# Substitutions in a nanobody against a nucleoside triphosphate pyrophosphatase

The starting design was a 113-residue nanobody set against helices, loops and a strand of its target, a nucleoside triphosphate pyrophosphatase from Gammaproteobacteria. All structures and binding outcomes here were computed, not measured.

Target sequence: MSHTGPLILASTSVARRRLLERLRIPFLTDAPEIAETPQQGETAAALAGRLAIAKAHAVAARHQAGLVIGGDQTADCAGTLLNKPLSRTAARAQLRSASGRRVVFHSGICIVDAASGQCMHETVPVTVEFRKLDPQAIARYVDCEPALHAAGSFHIEGLGVSLFERVSSDDPSSLVGLPLITLCRLLRSFDYEVLDHASLATPPDSR

Starting design: DVQLQASGGGSVQAGGSLRLSCVASQNILTFIVIGWYRQVPGSQRERVALIFNDKIYYAGSVEGRFTISRDNAKNSIYLQMNNLKPEDSAVYYCRAVDLNLYWGQGTQVTVSS

Backbone model:
Amino acid sequence: MSHTGPLILASTSVARRRLLERLRIPFLTDAPEIAETPQQGETAAALAGRLAIAKAHAVAARHQAGLVIGGDQTADCAGTLLNKPLSRTAARAQLRSASGRRVVFHSGICIVDAASGQCMHETVPVTVEFRKLDPQAIARYVDCEPALHAAGSFHIEGLGVSLFERVSSDDPSSLVGLPLITLCRLLRSFDYEVLDHASLATPPDSR
Amino acid sequence: DVQLQASGGGSVQAGGSLRLSCVASQNILTFIVIGWYRQVPGSQRERVALIFNDKIYYAGSVEGRFTISRDNAKNSIYLQMNNLKPEDSAVYYCRAVDLNLYWGQGTQVTVSS
């Protein structure tokens, strides 16, 4: 089925926009403007999936045509949902509880065809294994990089890598916020081949 | 699980009116998006009207002629279709979205010229 209309990223996240730009395809952005509060008893995985779907459909409702991409990322440690710490004290406490443990990030992705309502979605897990952290290391990290608006209290593409023993993922981009391998596969379900739409390389410099 | 029961289809002459109803098996305020799509045989389903965050969004082809509304006490949404045209002939489906995706049974609308 041929699609008419743009690709639209239903996100205000700079990280997700930058990730999508790596595919070299044209797209628009639009803010989803939905409530992101977890429901009682909702797992981190279920929340990521629900919010990805909700964001995609919210933006799709406002457009006559296009493929709308929604995403969301949540994290849990031993099954407990990790909230954004919002303060240095809470960030230190969250890192202390993650010390020497595994944190699983869940990256939800959803594509909605705005005209037809056809929808494909998936949630991709990524495991981060923290090294054992003493209180002084934790305090130093938070002082250097106060990741107060990130679940897990660290930035993966910043100083946060100094906190880990290992990251295990089938899709390297998932941990940053958008699972690009999965996205390309789901786009093909809409007859959208990324390689057919990606911009061509600049010719080699003839200088 | 969630069931959506659409009704109210039928045959009318061009210029006529119909009112479709969809009853949900749960509180419709729990859905992120709820509304109507339609499908002509051999074609993809197309959006008709959706409700999201108390805002209403229409397909351009029906704007001004169709009105979506809801009755939260009856867990129902309605589609008032005025000034019907032959190109409005289709099966109409109600749709709801939360963590899951729901389609109702279709109801046939036939507009004769």

Numbering runs sequentially along each chain rather than by an antibody scheme. Target residues are always marked as such; all others belong to the binder.

In CDR1, Ile32 and Val33 rested on target Ala54 and His57. In CDR2, Leu50, Phe52 and Tyr57 covered target Ile34, Ala58, Ala61 and Arg62. Framework Arg47 hydrogen-bonded to the target loops around Gln64 and Ala115, while Tyr37 lay against target Ser116 and Gly117. From CDR3, Arg95, Val97, Leu99 and Leu101 met target Gly117, His57, Arg50 and Cys119, respectively.

Each mutant was built from the working design, the best so far, and compared with it.

## Aspartate in place of Asn100, proline in place of Leu101

This mutant had lower predicted affinity than the starting design. Asp100 gained a hydrogen bond to target His121, but Pro101 lost leucine's packing on target Cys119. In this setting, the loss may have outweighed the gain.

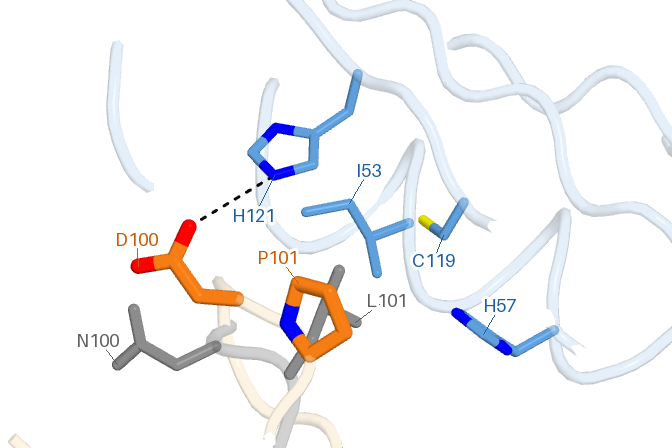
Positions 100 and 101 near target Cys119 and His121, with old side chains gray, new ones orange and target residues blue. Throughout, dashed lines are the polar contacts of just the one model drawn; some don't hold up in repeat predictions, and the text doesn't count them.

## Proline in place of Leu50, lysine in place of Asn53, isoleucine in place of Leu99, aspartate in place of Asn100

Following these substitutions, the modelled complex was far more stable. Where asparagine had only grazed target Glu33, Lys53 packed against it and hydrogen-bonded to its backbone; lysine's length and positive charge plausibly suit this acidic neighbor. Pro50 still met target Ala61, Ile99 retained only the packing on target Arg50, and Asp100 brushed target His121.

Val33, Arg47 and Phe52 also gained contacts, with target Ala61, Ala114 and Arg62, respectively. No substitution could be credited alone, and all four entered the working design.

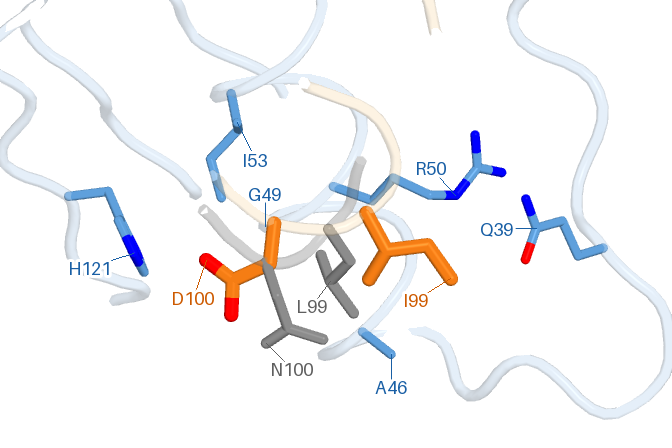
Ile99 and Asp100 near target Arg50, Ile53 and His121.

## Alanine in place of Ile32, histidine in place of Val97

With this pair, the binder was expected to bind far less avidly. No reliable pose emerged. Alanine shortened the side chain that had covered target Ala54, and histidine brought a polar ring to target His57; either could have disturbed the fit.

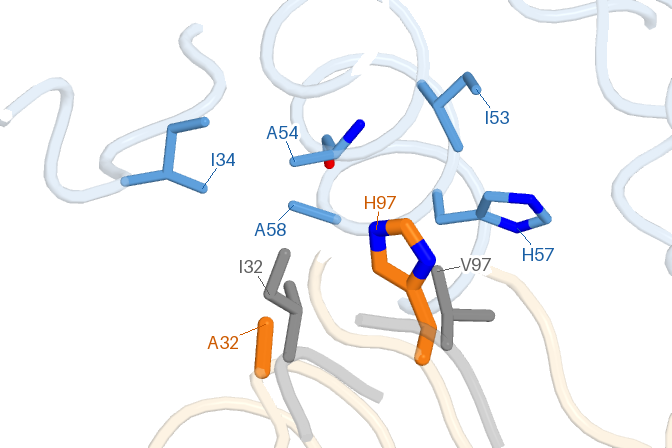
Ala32 and His97 near target Ala54 and His57.

## Leucine in place of Pro50, glutamine in place of Lys53, proline in place of Ile56, leucine in place of Asp98

Predicted affinity fell far below the working design's. Gln53 kept the hydrogen bond to the backbone of target Glu33 but lost the packing, suggesting that lysine offered more than that bond. Leu50 still met target Ala61, while positions 56 and 98 made little or no contact before or after. Despite gains elsewhere, Arg47 lost its packing on target Gln64 and its bond to target Ala114.

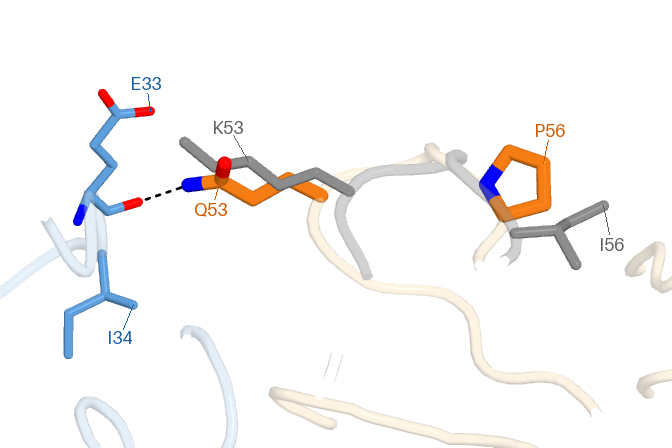
Gln53 and Pro56, shown with target Glu33 and Ile34.

## Methionine in place of Ile34, asparagine in place of Lys53

The computed complex became much less stable. Neither residue at position 34 touched the target steadily, whereas Asn53 gave up both the bond and the packing at target Glu33. That loss was the likelier cause, although methionine could have acted indirectly.

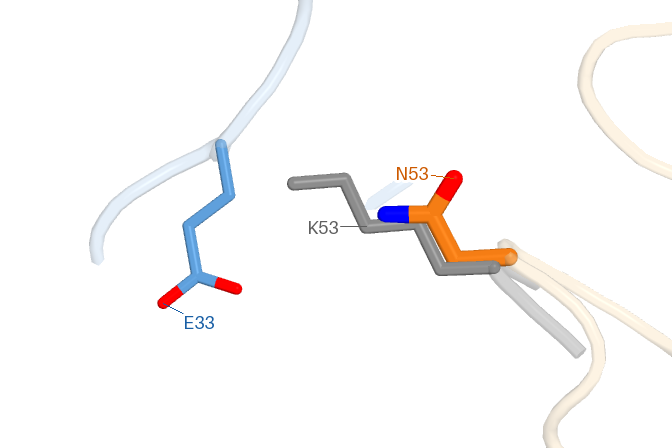
Asn53 beside target Glu33.

## Leucine in place of Pro50, leucine in place of Ile99

With these two reversions, the binder was predicted to bind less avidly. The leucines still packed on target Ala61 and Arg50, but Phe52 left target Arg62, and Arg47 again lost contacts with target Gln64 and Ala114. Since Arg47 suffered in both Leu50 mutants, the rigid proline may have helped position its neighbors.

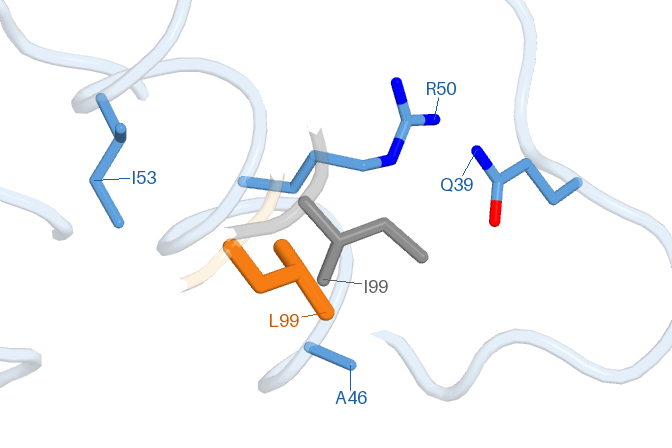
Leu99 near target Arg50 and Ile53.

## Arginine in place of Tyr57, serine in place of Arg95

This mutant's predicted affinity was far lower. Its placement was uncertain. Tyr57 had lain across target Ala61 and Arg62, where another positive charge might be repelled. Serine was probably too short to reproduce Arg95's hydrogen bonds to target His57 and Gly117.

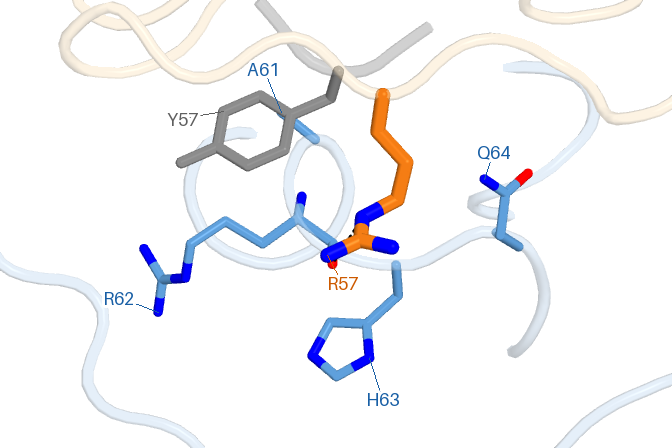
Arg57 near target Ala61 and Arg62.

## Phenylalanine in place of Tyr57, serine in place of Val97

The complex was modelled as far less stable, with no dependable pose. Phenylalanine kept the ring that had covered target Ala61 and Arg62, dropping only its hydroxyl. Serine removed valine's hydrophobic surface from target His57, a plausible cause that this pair could not isolate.

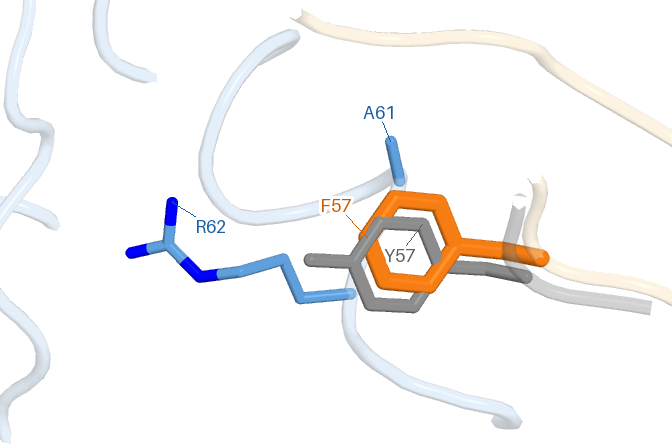
Phe57 near target Ala61 and Arg62.

## Alanine in place of Val33, tyrosine in place of Phe52, histidine in place of Tyr58, valine in place of Ala59

The binder was expected to hold the target far less avidly, and could not be placed with confidence. Val33 and Phe52 had together covered target His57, Ala58, Ala61 and Arg62, so shrinking one and adding a hydroxyl to the other may have spoiled that fit. Positions 58 and 59 had adjoined target Gln64.

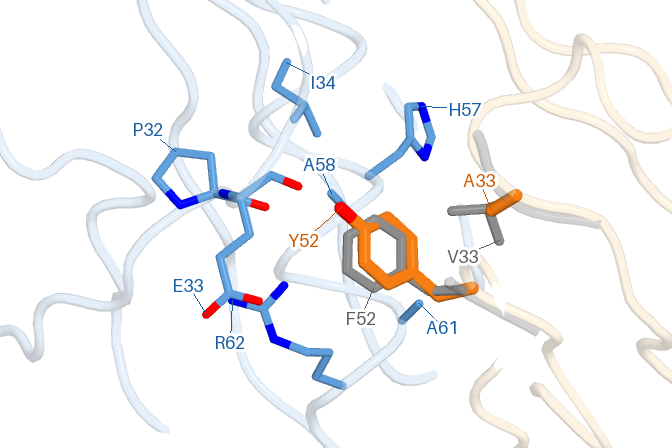
Ala33 and Tyr52 near target His57, Ala58 and Ala61, with the mutant laid onto the working design's pose.

## Histidine in place of Tyr58, lysine in place of Ala59, glycine in place of Arg95, methionine in place of Leu101

Computed affinity was much lower. The binder shifted, and positions 58, 59 and 95 all lost contact, while Met101 merely grazed target Gly117. Tyr58 had bonded to target Gln64 through its main chain, so that loss probably reflected displacement. New contacts, including Ile99's backbone bond to target His121, apparently did not compensate.

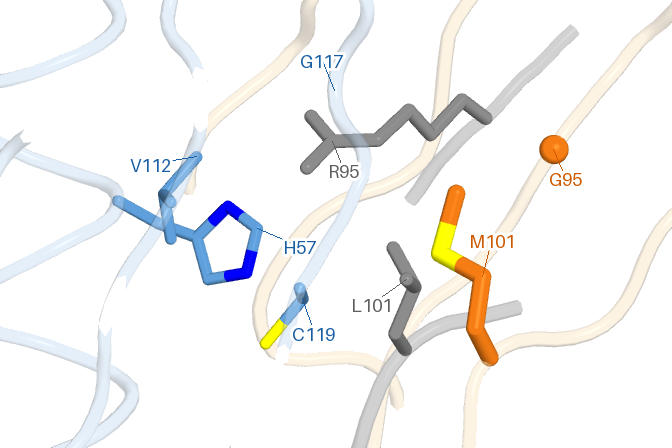
Gly95 and Met101 near target His57, Gly117 and Cys119.

## Tyrosine in place of Arg95, methionine in place of Leu101

Following this pair, the predicted complex was far less stable. Met101 packed on target His57 and Gly117, which leucine had only brushed, but Tyr95 kept none of arginine's contacts. Arg47 also lost bonds to target Ala60 and Ala114, and Phe52 left target Arg62. The bulky ring may have unsettled the wider interface.

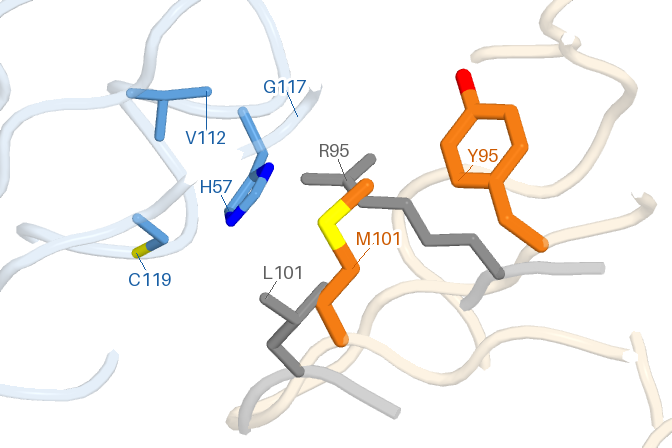
Tyr95 and Met101 near target His57 and Gly117.

## Leucine in place of Tyr57, leucine in place of Ala59

Here the binder was predicted to bind far less avidly. No trustworthy pose was found. Leu57 lacked the flat ring that had covered target Ala61 and Arg62, and Leu59 added bulk near target Gln64; either might have been responsible.

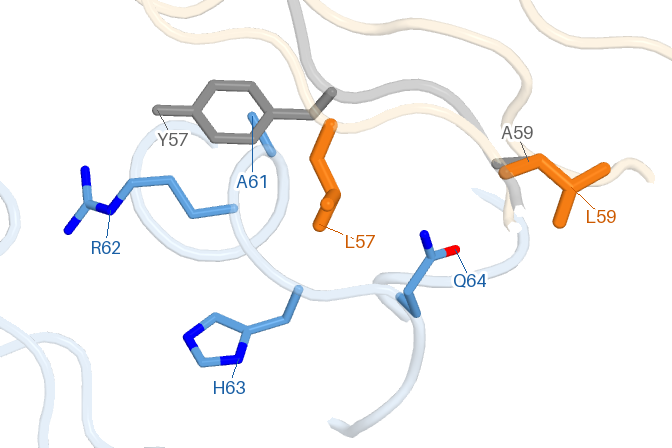
Leu57 and Leu59 near target Ala61, Arg62 and Gln64.

## Glutamine in place of Arg95, proline in place of Leu101

Predicted affinity was higher than the working design's. Gln95 only skimmed target His57 and Gly117, so arginine's hydrogen bonds were apparently dispensable. Pro101 packed on target Cys119 and Trp103 settled onto target Gly117, although Ile32 left target Ala54. Proline had missed that cysteine in the first mutant, so its effect seemed to depend on context. Both substitutions joined the working design.

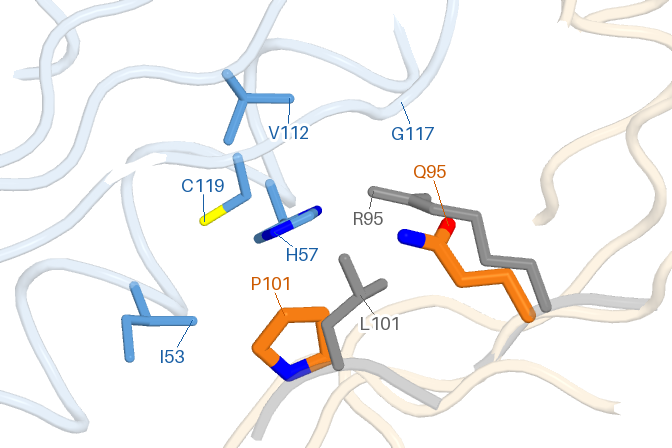
Gln95 and Pro101 near target His57, Gly117 and Cys119.

## Leucine in place of Val33, tyrosine in place of Phe52, leucine in place of Ala59, arginine in place of Asp100

The modelled complex lost much of its stability. Leu33, though larger than valine, made only glancing contact with target His57 and Ala61. Tyr52 bonded to the backbone of target Pro32 and met target Ala61, but stopped packing on target Glu33, Ile34 and Arg62. Leu59 and Arg100 made little or no contact. One hydrogen bond probably could not repay the lost packing.

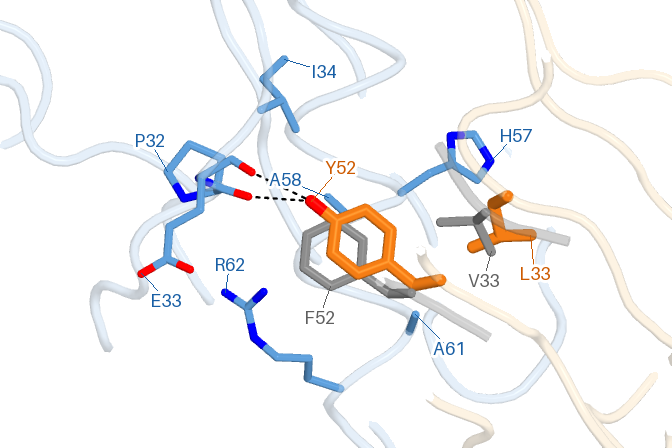
Leu33 and Tyr52 near target Pro32, His57 and Ala61.

## Asparagine in place of Lys53, valine in place of Ile99

With these substitutions, much less avid binding was expected. Asn53 again barely reached target Glu33, and Val99 only brushed target Arg50, on which isoleucine had packed. Both shorter side chains seemed to lack the necessary reach.

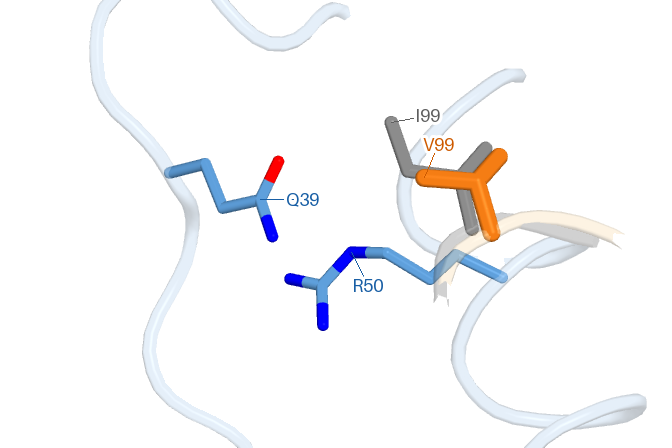
Val99 near target Gln39 and Arg50.

## Proline in place of Ile56, leucine in place of Gln95

This mutant had higher predicted affinity. Neither new residue touched the target steadily, so the contacts did not explain the gain. Both may have acted through the nanobody's own shape, and both were carried into the working design.

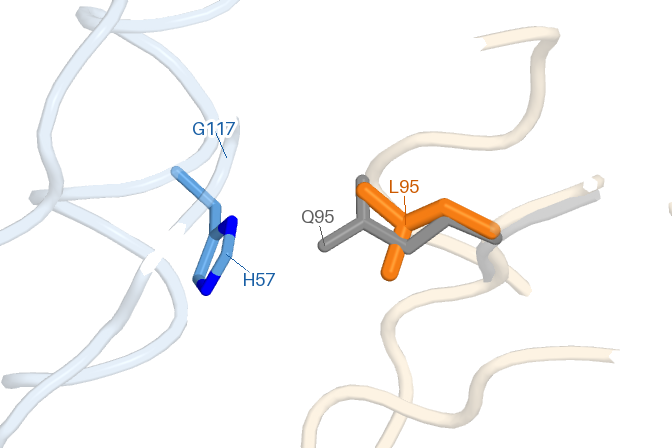
Leu95, shown with target His57 and Gly117.

## Tryptophan in place of Tyr57, tyrosine in place of Ala59

The computed complex was far less stable, and its pose was unresolved. Both side chains grew, and they may have crowded target Ala61, Arg62 and Gln64, where tyrosine and alanine had fitted.

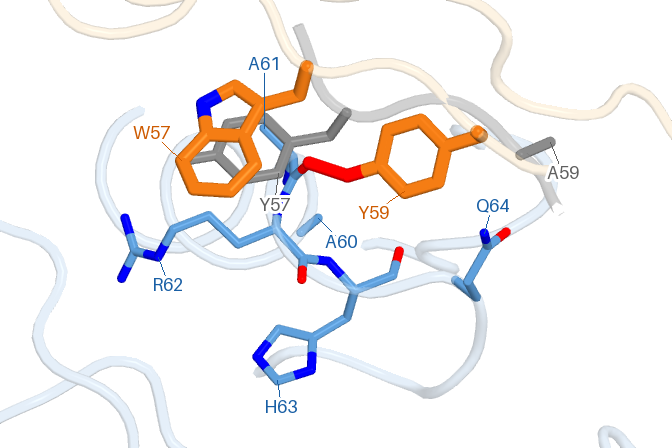
Trp57 and Tyr59 near target Ala61, Arg62 and Gln64.

## The final design

The best design carried Pro50, Lys53, Pro56, Leu95, Ile99, Asp100 and Pro101. It was predicted to bind far better than the starting design, with a confidently modelled interface.

Final sequence: DVQLQASGGGSVQAGGSLRLSCVASQNILTFIVIGWYRQVPGSQRERVAPIFKDKPYYAGSVEGRFTISRDNAKNSIYLQMNNLKPEDSAVYYCLAVDIDPYWGQGTQVTVSS

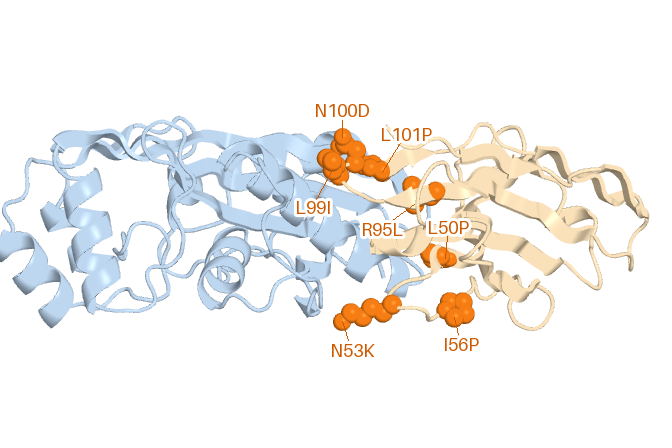
The whole final complex, with the target pale blue, the binder pale orange and side chains that differ from the start as orange spheres.

## What the predictions favored

The predictions favored close hydrophobic cover of the target helix bearing His57, Ala58, Ala61 and Arg62: compact valines at 33 and 97, proline at 50, and aromatic Phe52 and Tyr57. Beside it, they favored a long, positively charged Lys53 against target Glu33. Arg47, never varied, supplied hydrogen bonds to the target backbone, as the main chain at 58 and 60 did to target Gln64. Tyr37, Pro101 and Trp103 covered the target's Gly117 and Cys119 region, while position 95 accepted leucine without needing direct contact.

The predictions argued against shortening Lys53, enlarging Ala59, replacing Tyr57, putting polar residues at 97 or trading packing for a lone hydrogen bond. Because substitutions always came in groups, these preferences remained inferences about individual positions.